Researcher: The target is the small subunit of acetolactate synthase from Actinomycetes, possibly just one domain of it.

Target sequence: MVARQLALIKVRTGAGTRGQVIEAVNLFRANIIDVSTESLTIEATGTQEKLEALLRVLEPYGICETVQSGVVALSRGPKGMTNSK

Starting nanobody, numbered sequentially along the chain: QVQLVESGGGLVQAGGSLRLSCAASESLLNIIAMGWFRQAPGPEREFVATIDISDGSTYYRNSVKGRFTISRDNAKNTVYLQMNNMKPEDTAVYYCAAAMYSSSNRYNPAIYWGQGTQVTVSS

Backbone model:
Amino acid sequence: MVARQLALIKVRTGAGTRGQVIEAVNLFRANIIDVSTESLTIEATGTQEKLEALLRVLEPYGICETVQSGVVALSRGPKGMTNSK
Amino acid sequence: QVQLVESGGGLVQAGGSLRLSCAASESLLNIIAMGWFRQAPGPEREFVATIDISDGSTYYRNSVKGRFTISRDNAKNTVYLQMNNMKPEDTAVYYCAAAMYSSSNRYNPAIYWGQGTQVTVSS
């Protein structure tokens, strides 16, 4: 099974912590989608385990808000291949 | 206690190649993602490359795409950075980083850093 979920994460950042948050974002292959003087908003996709790990790494900086999608999934390989057209 | 040990840095001519290694003191199975950052003179480390240990997917800073390749060897608990066609602007201290769980913090993963290895590209 392949499964993915999307998360948006708003993280408190100051001048002294913004670089560290960006390092985490890049290491997890996430994207910064909004920047303010006091926060960064991060878009991440992945497995539930990966997104939970990213959230825990970011927690010490201060998470302002998060939203997550439901999980979308397909079976691996050719299972489910049928010609219904 | 997670330890990351970089090796393979040194002096190389422009257009040359180097291969960096980062050995982890714990199994790569405990690592969510592992990657390379670099710091030239100045205050900030910049991202170079990352690999997701679970599925092997990679991601690169645009300026190194096509020249640098990140890879892993699970049996040796080691991640590599192959740097080809090197340029003077690649000169920096290169740091290995890992996002991982540890035996002392099994519920809260953290980012661990190596000591850094100097890479110098001469013209």
């Amino acid at each position: 099974m392949v499964a993915r979920q999307l998360a948006l994460i708003k993280v408190r950042t100051g001048a002294g912590t913004r670089g560290q948050v960006i390092e985490a974002v890049n290491l997890f292959r996430a994207n910064i989608i909004d920047v303010s003087t006091e926060s960064l908003t991060i878009e991440a996709t992945g497995t539930q385990e990966k997104l939970e790990a990213l959230l825990r790494v970011l927690e010490p900086y201060g998470i302002c808000e998060t939203v997550q999608s439901g999980v979308v999934a397909l079976s691996r390989g050719p299972k489910g291949m049928t010609n219904s057209k | 206690q997670v330890q990351l040990v970089e090796s393979g840095g040194g002096l190389v001519q422009a257009g040359g190649s180097l291969r960096l290694s980062c050995a982890a003191s714990e199994s790569l199975l405990n690592i969510i993602a592992m990657g390379w950052f670099r710091q030239a003179p100045g205050p900030e480390r910049e991202f170079v490359a990352t690999i997701d240990i679970s599925d092997g997917s990679t991601y690169y800073r645009n300026s190194v795409k096509g020249r640098f390749t990140i890879s892993r060897d699970n049996a040796k608990n080691t991640v590599y950075l192959q740097m080809n066609n090197m340029k003077p602007e690649d000169t920096a201290v290169y740091y290995c980083a890992a996002a991982m769980y540890s035996s002392s913090n099994r519920y809260n993963p953290a980012i661990y850093w190596g000591q850094g290895t100097q890479v110098t590209v001469s013209s």

Modeller: Every structure and outcome here is a computed prediction, with no binding measurements behind it.

Researcher: In the binder's CDR3, Ala99 rests against target Phe28, and Tyr107 makes a backbone hydrogen bond to target Arg56. Is A99R with Y107M likely to strengthen binding?

Modeller: No, it probably weakens it greatly, and no reliable pose emerges. A long, charged arginine may not fit beside Phe28, though either mutation could be responsible.

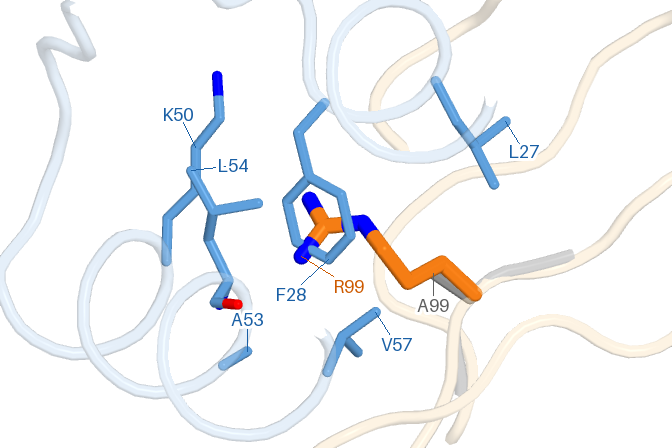
A99R overlaid on the earlier pose near target Leu27, Phe28 and Val57, with the old side chain gray, the new one orange and target residues blue. Each close-up shows one of several predicted models, with close polar atoms joined by dashes; the text goes by what most predictions agree on, which may be fewer bonds.

Researcher: Tyr59 in CDR2 lies against target Arg29. Does Y59F gain or lose affinity when paired with Y107E, at the backbone link to target Arg56?

Modeller: Neither; predicted affinity is conserved. Both contacts survive, while binder Ala99 reaches target Leu27 and binder Arg106 forms a salt bridge with target Glu49. Neither tyrosine hydroxyl seems essential. The starting design remains the template, our best so far.

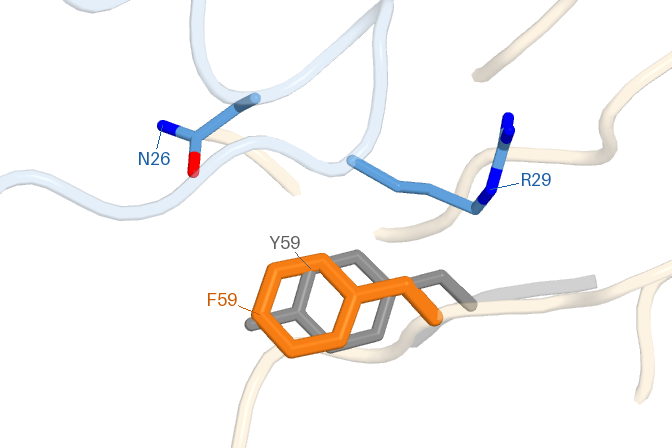
Y59F beside target Asn26 and Arg29.

Researcher: Ala110 in CDR3 only grazes target Val57. Does A110N show enhanced affinity over the template?

Modeller: No, the prediction is comparable, so it is not kept. Asparagine also just brushes Val57, suggesting a peripheral position.

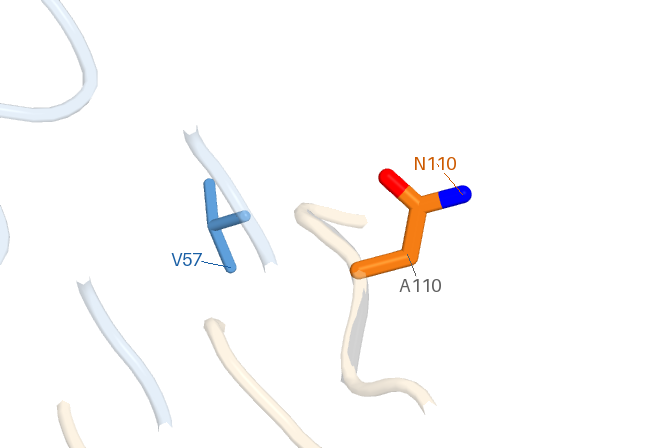
A110N beside target Val57.

Researcher: Ala33 in CDR1 packs against target Leu27. Which direction does affinity move with A33G?

Modeller: Downward, in the prediction. Glycine hardly reaches Leu27, and binder Thr50 loses its hydrogen bond to that residue's backbone and its contact with target Arg29. Binder Ala97 and Tyr101 pick up target Leu27 and Ala53, respectively, but removing the methyl probably leaves a gap and loosens the loop.

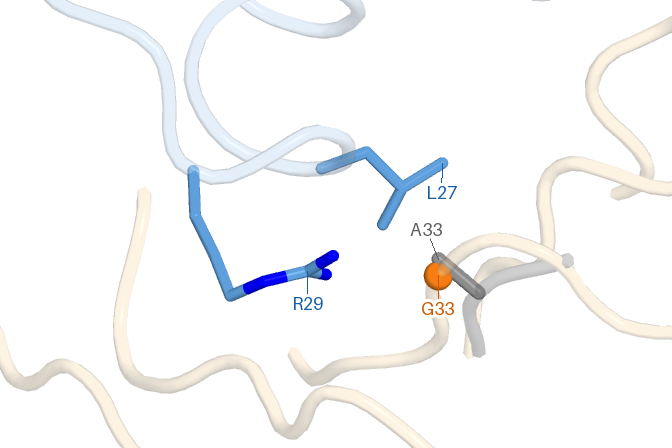
A33G with target Leu27 and Arg29.

Researcher: Is A33W, at that Leu27 contact, likely to strengthen binding together with A110V, at the edge of target Val57?

Modeller: No, it probably weakens it sharply, leaving no trustworthy pose. Tryptophan's bulk is a plausible cause, but this pair cannot separate the mutations.

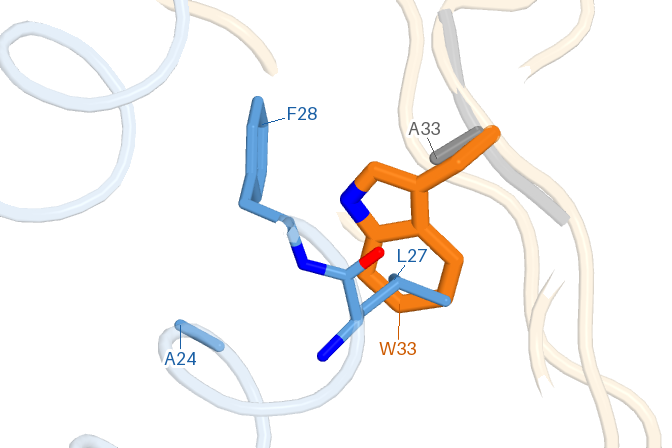
A33W overlaid on the earlier pose near target Ala24, Leu27 and Phe28.

Researcher: Does A99L with Y107F gain or lose affinity? The original residues touch target Phe28 and Arg56, respectively.

Modeller: It is predicted to lose a great deal. Leu99 still meets Phe28 and Phe107 keeps the backbone bond, while binder Ile111 loses target Val57. Leucine might crowd the interface, but the contacts do not explain so large a drop.

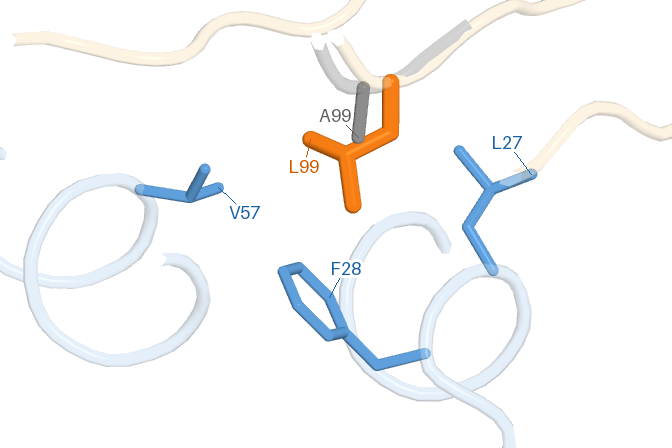
A99L with target Leu27, Phe28 and Val57.

Researcher: Ile32 in CDR1 sits against target Phe28 and Ala53. Does I32K enhance affinity when combined with A110L, at the faint contact with target Val57?

Modeller: No, predicted affinity is greatly diminished, and the complex has no convincing arrangement. Lysine would bring charge to a hydrophobic patch near target Lys50, although Leu110 may contribute too.

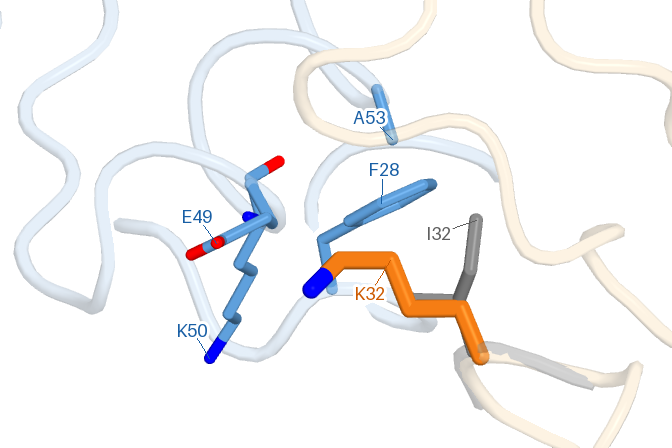
I32K overlaid on the earlier pose near target Phe28, Glu49, Lys50 and Ala53.

Researcher: Asn108 in CDR3 just brushes target Arg56. Which way does N108D move affinity?

Modeller: Nowhere; predicted affinity stays put, as does the template. Aspartate forms a salt bridge with Arg56, but such a pair may barely repay the cost of shedding water.

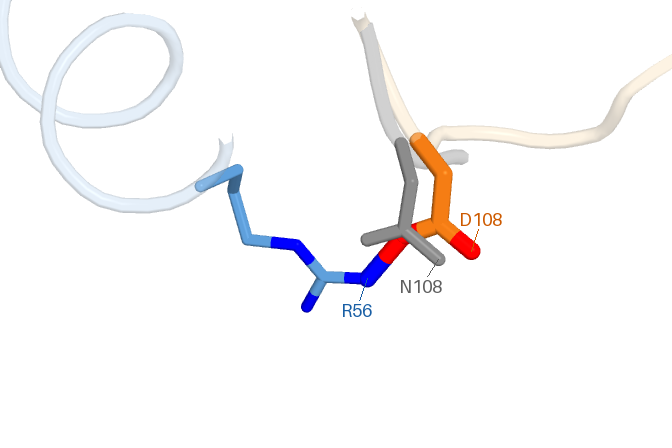
N108D beside target Arg56.

Researcher: Is A33W alone, replacing the alanine against target Leu27, likely to strengthen binding?

Modeller: No, it probably weakens it severely, again without a dependable pose. Tryptophan is therefore enough to cause the drop without A110V, presumably because its rings cannot fit.

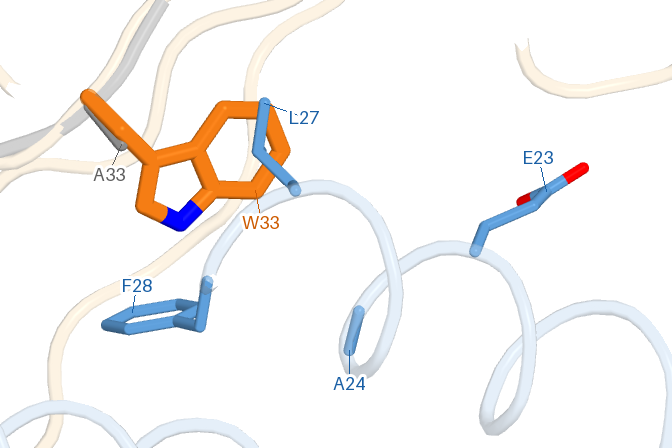
A33W overlaid on the earlier pose near target Glu23, Ala24, Leu27 and Phe28.

Researcher: At the same Leu27 contact, does A33P gain or lose affinity?

Modeller: It gains predicted affinity and becomes the template. Proline touches both Leu27 and target Phe28, although binder Ser57 loses its hydrogen bond to target Arg29. The compact ring seems to fill space that alanine leaves empty, without tryptophan's bulk.

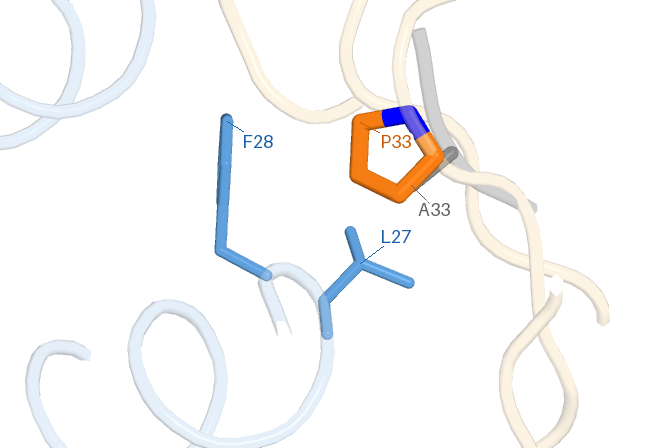
A33P with target Leu27 and Phe28.

Researcher: Does Y59M, replacing the ring against target Arg29, enhance affinity over this template?

Modeller: No, it is predicted to be comparable and is not adopted. Methionine touches Arg29 and target Asn26, and binder Asp52 gains a salt bridge to Arg29. A flexible chain can apparently stand in for the ring.

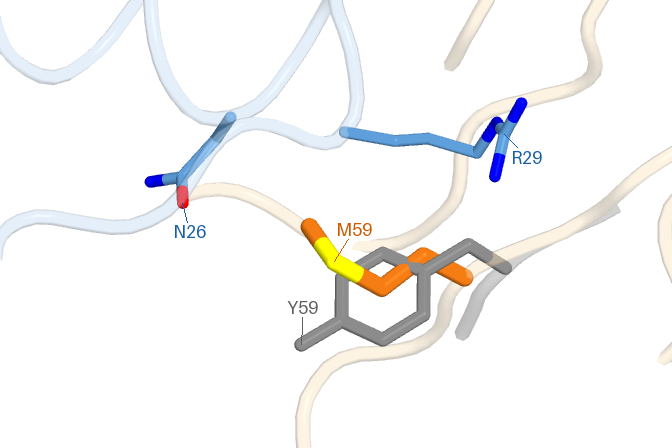
Y59M with target Asn26 and Arg29.

Researcher: Pro33 meets target Leu27 and Phe28, and Tyr107 bonds through its backbone to target Arg56. Where does affinity go with P33E and Y107D?

Modeller: Downward, by the prediction. Those contacts persist, Glu33 pairs with target Lys50, and binder Asp52 pairs with target Arg29. However, binder Thr50 loses its bond to the Leu27 backbone. A carboxylate beside hydrophobic residues may cost more than its salt bridge returns, though Asp107 could share the blame.

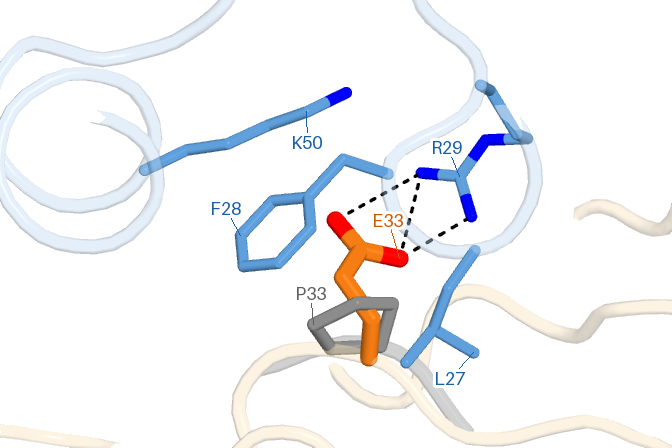
P33E with target Leu27, Phe28, Arg29 and Lys50.

Researcher: Thr50 in CDR2 packs against target Leu27 and hydrogen-bonds to its backbone, while Tyr59 rests on target Arg29. Is T50F with Y59W likely to strengthen binding?

Modeller: No, it probably weakens it markedly. Both rings touch Arg29, and Phe50 still meets Leu27, but it has no hydroxyl for the hydrogen bond. That loss, or crowding by two larger side chains, could explain the result.

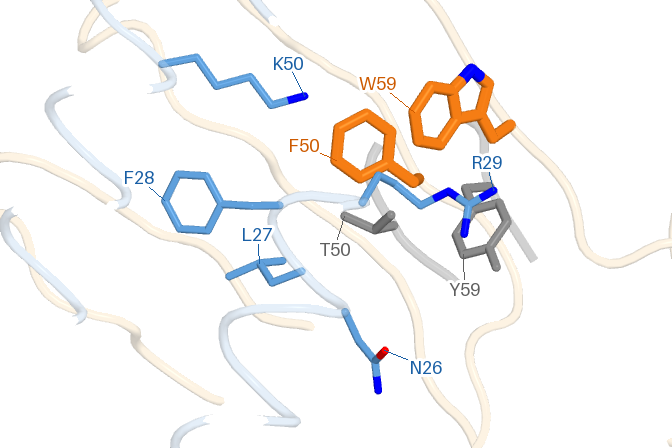
T50F and Y59W with target Asn26, Leu27, Phe28, Arg29 and Lys50.

Researcher: Does Y59L, on target Arg29, gain or lose affinity alongside A110P, at the fringe of target Val57?

Modeller: Neither; it is conserved in the model, and the template stands. Leu59 keeps Arg29, Pro110 still only grazes Val57, and binder Tyr101 gains target Glu49. Binder Ile32, Tyr107 and Pro109 lose their links to target Ala53, Arg56 and Val57, respectively, so those contacts seem individually negotiable.

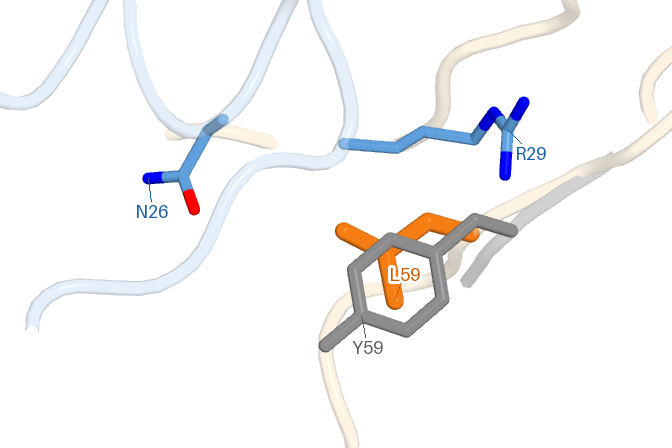
Y59L with target Asn26 and Arg29.

Researcher: Ile111 in CDR3 nestles among target Ala24, Leu27 and Val57. Does I111A enhance affinity together with Y107F, at the backbone bond to target Arg56?

Modeller: No, predicted affinity is much diminished, with no credible pose. Alanine probably leaves a hydrophobic hollow unfilled. Still, Y107F appears in an earlier steep drop too, so it cannot be cleared.

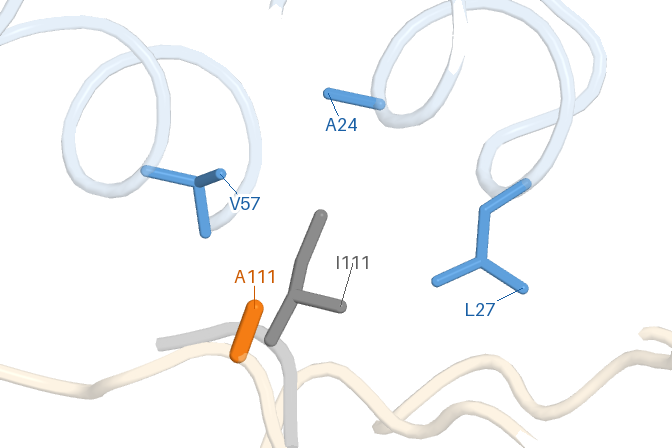
I111A overlaid on the earlier pose near target Ala24, Leu27 and Val57.

Researcher: In this template, Asp55 in CDR2 hardly reaches target Arg4, and Tyr101 in CDR3 skims target Ala53 and Arg56. Which direction does affinity move with D55E and Y101M?

Modeller: Upward, in the prediction, and both enter the template. Glu55 forms a salt bridge with Arg4, plausibly through its extra reach. Met101 and binder Ile32 pack against target Glu49, and binder Ser102 meets Arg56. Meanwhile, binder Asp52 loses its bridge to target Lys50, and binder Pro109 leaves target Ala53 and Val57. Neither mutation can take sole credit.

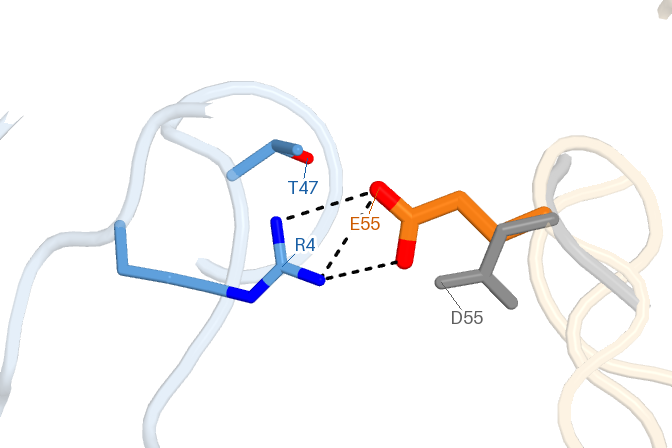
D55E with target Arg4 and Thr47.

Researcher: Asn105 in CDR3 has no lasting target contact. Is N105S likely to strengthen binding?

Modeller: No, it is probably neutral, and the template is unchanged. Serine finds no steady partner either, which may be why little changes, although binder Met101 slips off target Glu49.

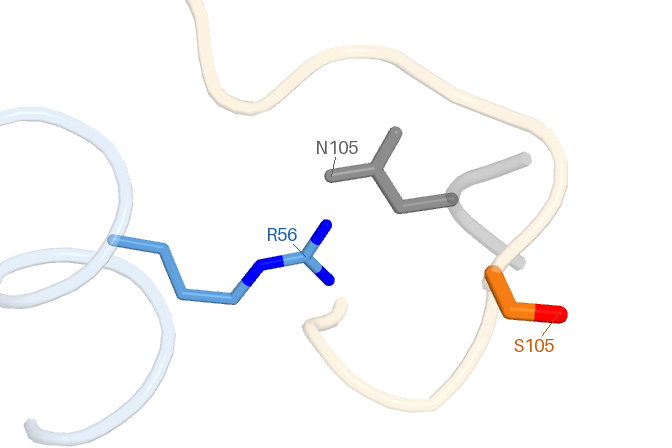
N105S near target Arg56.

Researcher: Pro33 touches target Leu27 and Phe28, and Ile111 touches target Ala24, Leu27 and Val57. Does P33V with I111L gain or lose affinity?

Modeller: It gains predicted affinity and becomes the template. Both positions keep their partners, and Leu111 adds target Glu23. Binder Ile32 picks up Phe28, binder Asp52 regains target Lys50, and binder Thr58 makes a backbone hydrogen bond to target Arg29. Reshaping the hydrophobic contacts may seat the binder better, though the two effects cannot be separated.

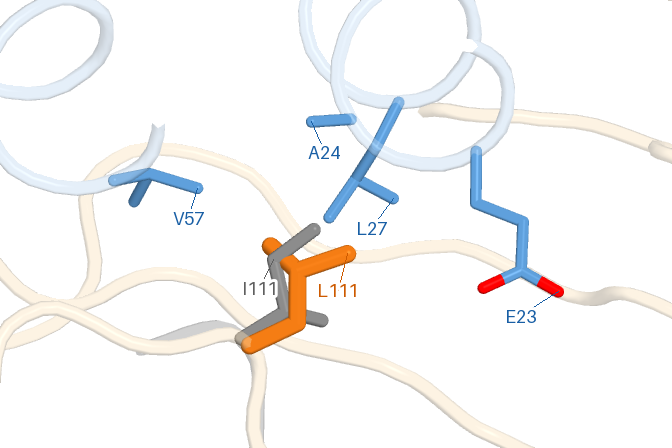
I111L with target Glu23, Ala24, Leu27 and Val57.

Researcher: Which design is best overall?

Modeller: That variant, predicted to bind far better than the start. It carries A33V, D55E, Y101M and I111L: QVQLVESGGGLVQAGGSLRLSCAASESLLNIIVMGWFRQAPGPEREFVATIDISEGSTYYRNSVKGRFTISRDNAKNTVYLQMNNMKPEDTAVYYCAAAMMSSSNRYNPALYWGQGTQVTVSS

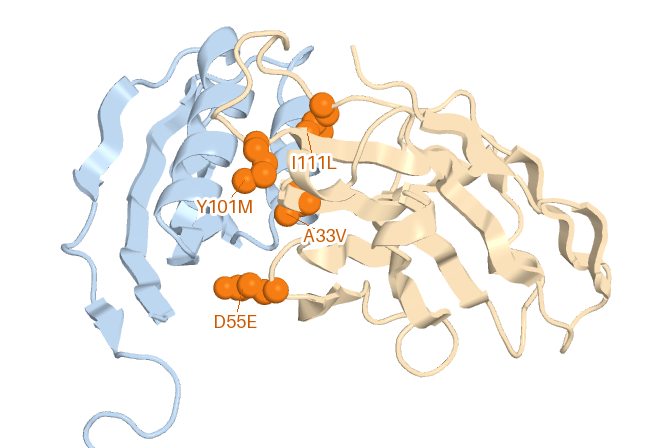
The whole final complex, target pale blue and binder pale orange, with side chains that differ from the start as orange spheres.

Researcher: What does this target want from a binder?

Modeller: The predictions favor close hydrophobic packing around the target's helical Leu27 and Phe28. That means a compact nonpolar residue at binder position 33, such as proline or valine, and sizeable aliphatic residues at 32 and 111. Position 99 looks best left as alanine, though its replacements come only in pairs. Binder Phe37, Phe47 and Trp113 extend the packing along target Glu23, Asn26 and Leu27.

Around this core, the favored design keeps binder Thr50 hydrogen-bonded to the target's Leu27 backbone, with salt bridges from binder Arg45, Asp52 and Glu55 to target Glu23, Lys50 and Arg4, respectively. Binder Met101, Ser102 and Pro109 cover the target helix from Glu49 to Pro60. Position 59 accepts several hydrophobic side chains, while 105, 108 and 110 show little to gain.

The predictions argue against glycine or tryptophan at 33 and, less certainly, against charge at 32, 33 or 99, bulk at 50 or 99, and shrinking 111. An added salt bridge is no guarantee of better predicted binding.